The target is a siderophore-interacting protein from Streptomyces.

Target sequence: MRITLAVHMETGDRAGASDDLYGWLRQDPELRGLVRRESPLDAPAGAMGASSEVLTLVLAPDGPTAAVGAAVVVWLQNRRGNQTVTIHQPTGTQVVVSAEQVRALTAQGATELAQRVAEALQQ

Starting antibody Fv, numbered sequentially along each chain: VH: QVQLVQSGAEVKKPGASVKVSCKAFGYDFTFFSIHWVRQAPGQGLEWVGWIFPVIGETNYAQKFQGRVTMTRDTSISTAYMELSRLRSDDTAVYYCARNLPFYAAWAIWGQGTMVTVSS VL: DIQMTQSPSSVSASVGDRVTIACRASESISNNLNWYQQRPGKAPQLLIYAASKLHSGVPSRFSGSGSGTDFTLTINSLQPEDFATYYCQQTRVAGFTFGGGTKLEIK

All structures and binding effects below are computed predictions, and nothing has been measured.

## Mutant 1: heavy-chain 31 and 33

Heavy-chain Phe31Lys + Ser33Ala is predicted to bind far more weakly than the starting design, which remains the incumbent. Both positions are in CDR-H1, where Phe31 rests against target His8, Thr84 and Val96, and Ser33 hydrogen-bonds to target Gln94 through its backbone and side chain. The mutant cannot be placed reliably on the target. Giving up the ring and the hydroxyl together may be more than this particular background tolerates.

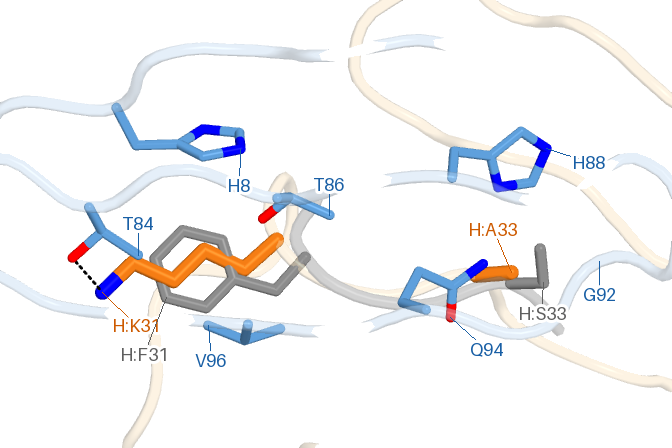
Heavy-chain Phe31Lys + Ser33Ala near target His8, Thr84, Gln94 and Val96, with old side chains gray, new ones orange and target residues blue. These views use one predicted model apiece and draw its polar contacts as dashes; the description keeps to bonds found in a majority of the models.

## Mutant 2: heavy-chain 100

With heavy-chain Leu100Gly, predicted binding is reduced and the incumbent stays. This CDR-H3 leucine only grazes target Gln94, so direct contact hardly explains the loss. Glycine may make the loop too flexible, though the mutant's bound arrangement is too uncertain to check that.

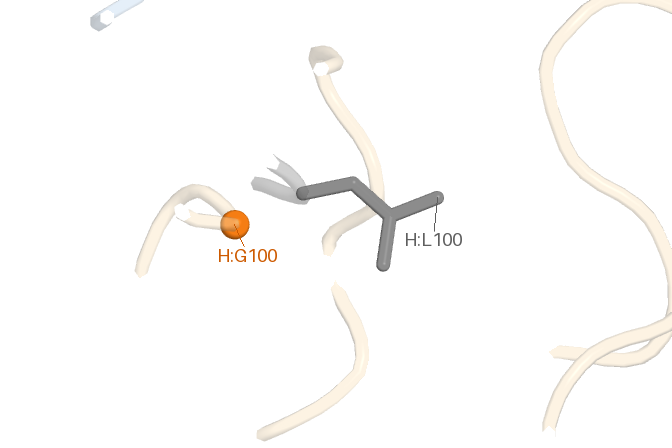
Heavy-chain Leu100Gly, with no target residue near enough to draw.

## Mutant 3: heavy-chain 31 and 54

Heavy-chain Phe31Lys + Val54Asp makes the modelled interaction stronger and becomes the incumbent. In CDR-H2, Val54 touches target Ala6, whereas Asp54 sits against target His8 and His88 and hydrogen-bonds to them and to Gln94. A carboxylate is a plausible partner for these polar side chains. Heavy-chain Lys31 retains only the contact with target Val96.

The antibody also shifts. Heavy-chain Thr30 trades its bond to target His8 for a backbone bond to Gln94. Heavy-chain Phe32 exchanges its packing for a similar bond, and heavy-chain Phe52 reaches target Gly92. Asp54 is an attractive explanation, but the edits are not tested separately.

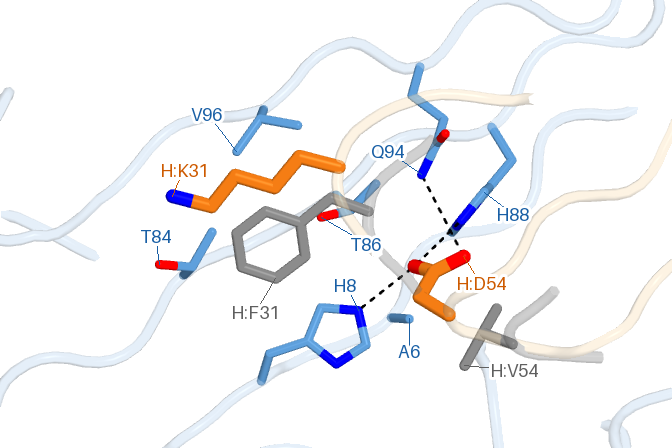
Heavy-chain Phe31Lys + Val54Asp with target Ala6, His8, His88, Gln94 and Val96.

## Mutant 4: heavy-chain 52 and 102

Heavy-chain Phe52Leu + Phe102Tyr is predicted to destabilize the complex severely and is dropped. Phe52 lies against target His88, Gly92 and Gln94, while Phe102 in CDR-H3 meets target Val95 and the helix residues Arg116 and Ala120. No dependable pose emerges for the mutant. Leucine removes a flat ring, and tyrosine adds a hydroxyl that may be awkward to bury, so either could be responsible.

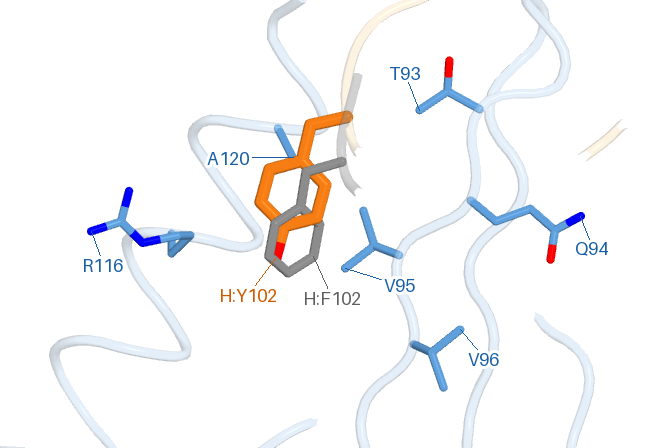
Heavy-chain Phe102Tyr beside target Val95, Arg116 and Ala120.

## Mutant 5: light-chain 31

Light-chain Asn31Lys leaves predicted binding essentially unchanged and is not kept. Neither side chain at this CDR-L1 position engages the target consistently. The salt bridge from heavy-chain Glu57 to target Arg2 disappears in this model, without an evident cost.

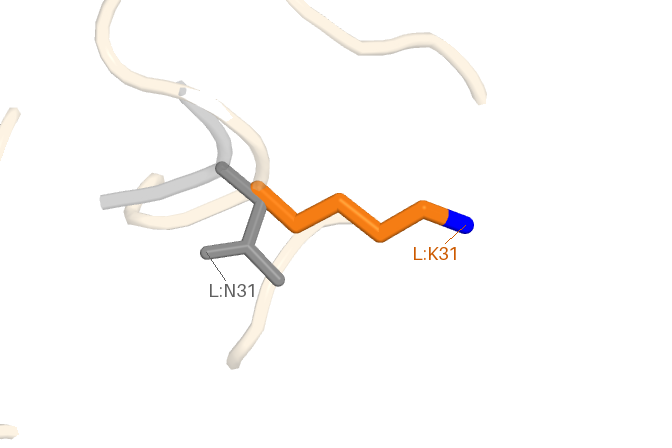
Light-chain Asn31Lys, with no target residue within drawing range.

## Mutant 6: heavy-chain 58

After heavy-chain Thr58Tyr, the modelled interaction is about as strong as before, so the incumbent stands. Threonine makes no lasting target contact from this CDR-H2 position, and the larger tyrosine finds none either.

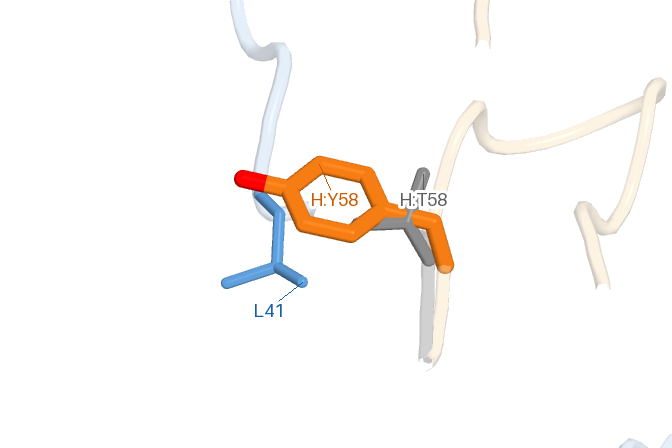
Heavy-chain Thr58Tyr with target Leu41.

## Mutant 7: heavy-chain 52 and 59

Heavy-chain Phe52Asn + Asn59Leu sharply reduces predicted binding and is discarded. Asn59, in CDR-H2, only brushes target Pro90, while Phe52 covers target His88, Gly92 and Gln94. As in mutant 4, the ring is gone and the model finds no convincing way to dock. That suggests Phe52 matters, although another edit accompanies it each time.

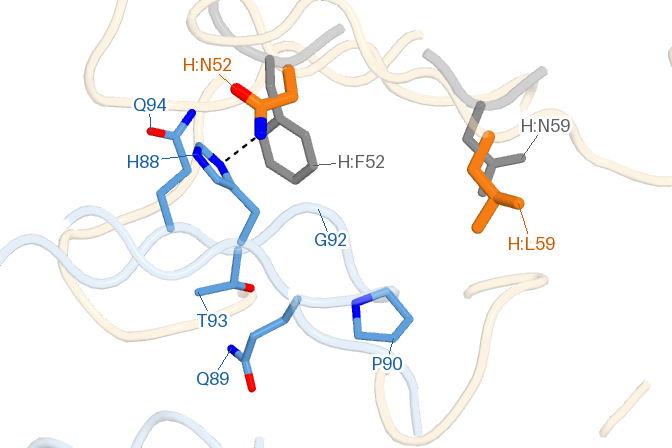
Heavy-chain Phe52Asn + Asn59Leu near target His88, Pro90, Gly92 and Gln94.

## Mutant 8: heavy-chain 57

With heavy-chain Glu57Asn, the modelled interaction gets much weaker, so glutamate stays. Glu57 in CDR-H2 forms a salt bridge with target Arg2, which the shorter, neutral asparagine cannot reproduce, and the mutant's placement is uncertain. Since mutant 5 loses that bridge harmlessly, the broader charge balance or the loop's shape may matter more than the pairing itself.

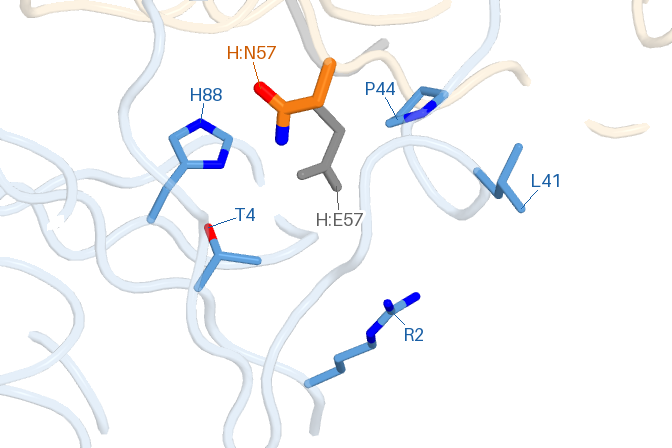
Heavy-chain Glu57Asn with target Arg2, Thr4 and His88.

## Mutant 9: heavy-chain 53

Heavy-chain Pro53Ser is predicted to bind more tightly and takes over as the incumbent. Pro53 in CDR-H2 scarcely reaches target Gln94, but Ser53 hydrogen-bonds to it through the backbone. Replacing proline frees an amide NH and relaxes the chain, which probably permits this bond in the present pose. The gain comes even though heavy-chain Phe32 and Asp54 lose their own bonds to target Gln94.

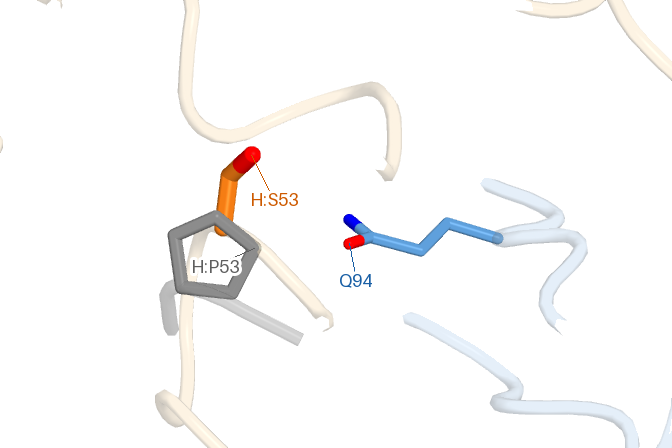
Heavy-chain Pro53Ser next to target Gln94.

## Mutant 10: light-chain 92

Predicted binding falls steeply with light-chain Arg92Glu, and the incumbent is retained. This CDR-L3 arginine has only glancing contact with target Thr91 and Gln122, and the mutant gives no trustworthy pose. Reversing the charge may disturb local electrostatics or the loop, but the contacts do not explain so large an effect.

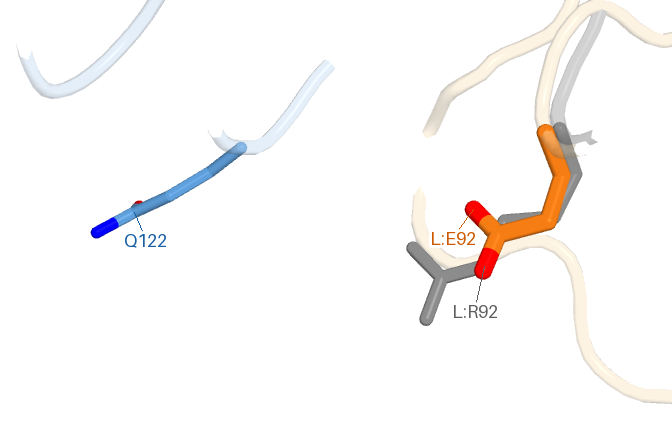
Light-chain Arg92Glu near target Gln122.

## Mutant 11: heavy-chain 31 and 53, light-chain 96

Heavy-chain Lys31Phe + Ser53Ala, combined with light-chain Phe96Leu, is predicted to bind more weakly and is not carried forward. Phe31 spreads over target His8, Thr84, Thr86 and Val96, and Leu96 in CDR-L3 preserves the contact with target Thr91. Ala53, however, loses the bond to target Gln94, so a free backbone NH is evidently not sufficient.

In the shifted pose, heavy-chain Thr30 also loses its bond to target Gln94, although heavy-chain Ser33 gains one. The extra aromatic packing apparently does not make up for the rearrangement.

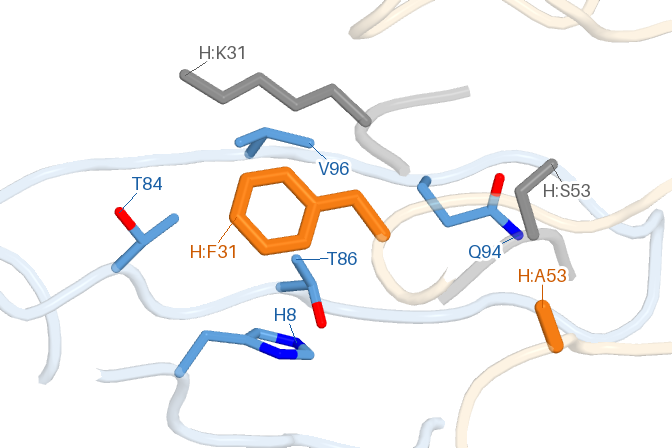
Heavy-chain Lys31Phe + Ser53Ala with target His8, Thr84, Thr86, Gln94 and Val96.

## Mutant 12: heavy-chain 33, light-chain 94 and 96

Heavy-chain Ser33Ala, combined with light-chain Ala94Val + Phe96Leu, is predicted to stabilize the complex and becomes the incumbent. Ala33 keeps its backbone bond to target Gln94 but gives up serine's bond to the backbone of target Gly92. Heavy-chain His35 steps in, bonding to and resting against that glycine.

In CDR-L3, Val94 reaches target Pro90, where alanine has no regular contact, and Leu96 still meets target Thr91. Valine's nonpolar branch should suit the proline ring, though no single edit can take the credit. The incumbent now includes both edits from mutant 1, which shows how much their effect depends on the surrounding residues.

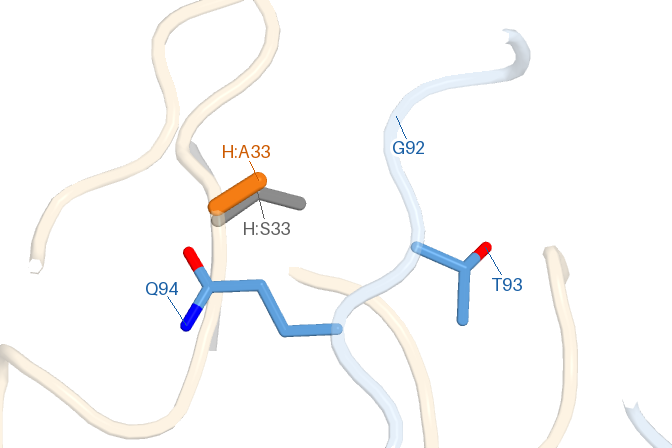
Heavy-chain Ser33Ala beside target Gly92, Thr93 and Gln94.

## Mutant 13: heavy-chain 54, light-chain 94

Pairing heavy-chain Asp54His with light-chain Val94Leu greatly weakens the modelled interaction, and neither is kept. His54 lies against target Ala6 instead of bonding to target His8 and His88, while Leu94 merely skims target Pro90 and Thr91. The antibody moves, and the backbones of heavy-chain Thr30 and Ser53 let go of target Gln94. The larger side chains may not fit the incumbent's arrangement.

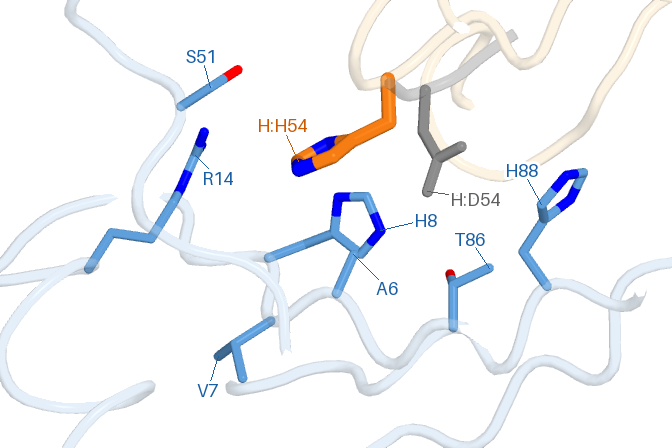
Heavy-chain Asp54His with target Ala6, His8 and His88.

## Mutant 14: heavy-chain 31 and 54

For heavy-chain Lys31Phe + Asp54Gly, predicted binding is much reduced, and the incumbent holds. Phe31 again covers target His8, Thr84, Thr86 and Val96, but Gly54 has no side chain to offer the target histidines. Backbone bonds to target Gln94 vanish at heavy-chain positions 30, 31 and 53. Broader packing again seems a poor exchange for the polar network.

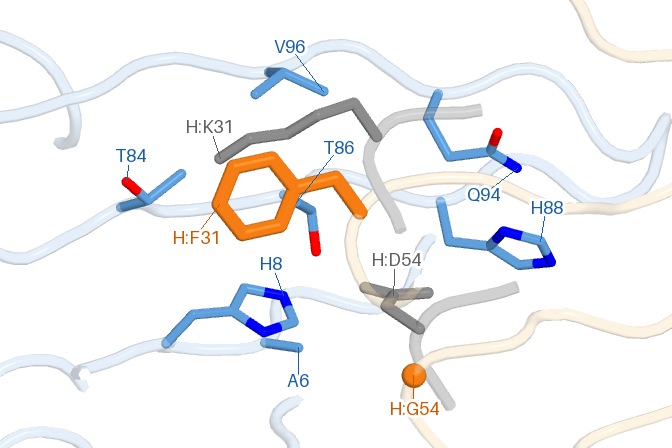
Heavy-chain Lys31Phe + Asp54Gly near target His8, Thr86, His88, Gln94 and Val96.

## Mutant 15: heavy-chain 33, 52 and 55

Heavy-chain Ala33Tyr + Phe52Asn + Ile55Arg is predicted to bind far more weakly and is set aside. In the incumbent, the Ala33 backbone bonds to target Gln94, while Phe52 and Ile55 both lean on target His88. The mutant has no well-defined bound position. Crowding by tyrosine, loss of the ring and a charge in place of isoleucine are all possible causes.

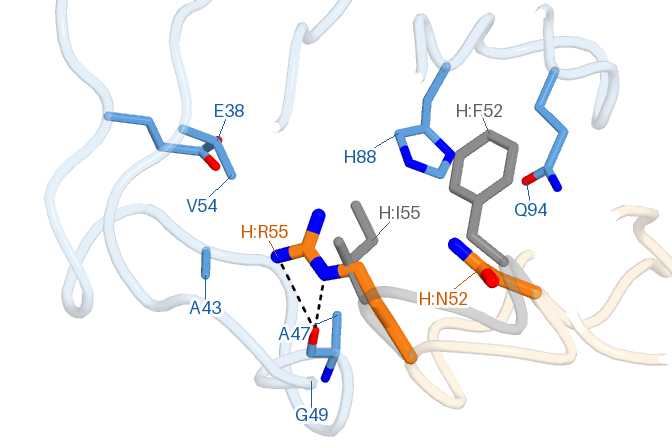
Heavy-chain Phe52Asn + Ile55Arg with target Glu38, Val54, His88 and Gln94.

## Mutant 16: heavy-chain 31, 54 and 103

Heavy-chain Lys31Asn + Asp54Val + Tyr103Thr brings a large predicted destabilization, leaving the incumbent in place. Asn31 keeps touching target Val96 and bonds to target Thr86, but loses the backbone bond to Gln94. Val54 gives up the target histidines for faint contact with Ala6. In CDR-H3, Tyr103 rests on target Gln123, whereas Thr103 only brushes target Thr93 and Gln94. Heavy-chain Thr30 and Phe52 lose contacts too. The result fits a need for Asp54 without isolating it.

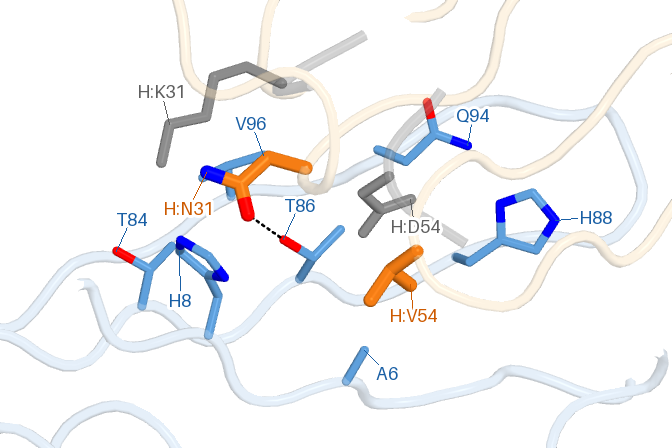
Heavy-chain Lys31Asn + Asp54Val with target Ala6, His8, Thr86, His88 and Val96.

## The best design and what the target wants

Mutant 12 is the best overall, with a confidently modelled interface and much tighter predicted binding than the start. It carries heavy-chain Phe31Lys + Ser33Ala + Pro53Ser + Val54Asp and light-chain Ala94Val + Phe96Leu.

Final sequence: VH: QVQLVQSGAEVKKPGASVKVSCKAFGYDFTKFAIHWVRQAPGQGLEWVGWIFSDIGETNYAQKFQGRVTMTRDTSISTAYMELSRLRSDDTAVYYCARNLPFYAAWAIWGQGTMVTVSS VL: DIQMTQSPSSVSASVGDRVTIACRASESISNNLNWYQQRPGKAPQLLIYAASKLHSGVPSRFSGSGSGTDFTLTINSLQPEDFATYYCQQTRVVGLTFGGGTKLEIK

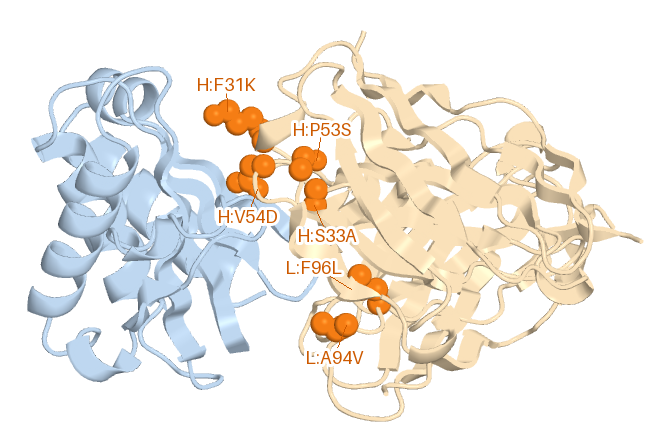
The whole final complex, with the target pale blue, the binder pale orange and side chains that differ from the start as orange spheres.

The predictions favor a binder that surrounds target Gln94 with backbone hydrogen bonds, here from heavy-chain positions 30, 31, 33 and 53. Serine over proline at 53 is the only gain traced to a single edit. Next to it, heavy-chain Asp54 appears to suit target His8 and His88, heavy-chain Phe52 supplies an aromatic face, and heavy-chain Glu57, opposite target Arg2, is strongly preferred to asparagine.

The target's turn from Pro90 to Gly92 is held by heavy-chain His35 and Trp50 and by nonpolar light-chain Val94 and Leu96, while hydrophobic heavy-chain Phe102 spans target Val95 and the helix. In this setting, the models favor lysine at heavy-chain 31 and a small residue at 33, though that evidence comes from combined edits.

The predictions argue against glycine at heavy-chain 100 and glutamate at light-chain 92. With less certainty about individual edits, they also argue against replacing heavy-chain Phe52 or Asp54, or accepting extra packing at the expense of the hydrogen bonds around target Gln94.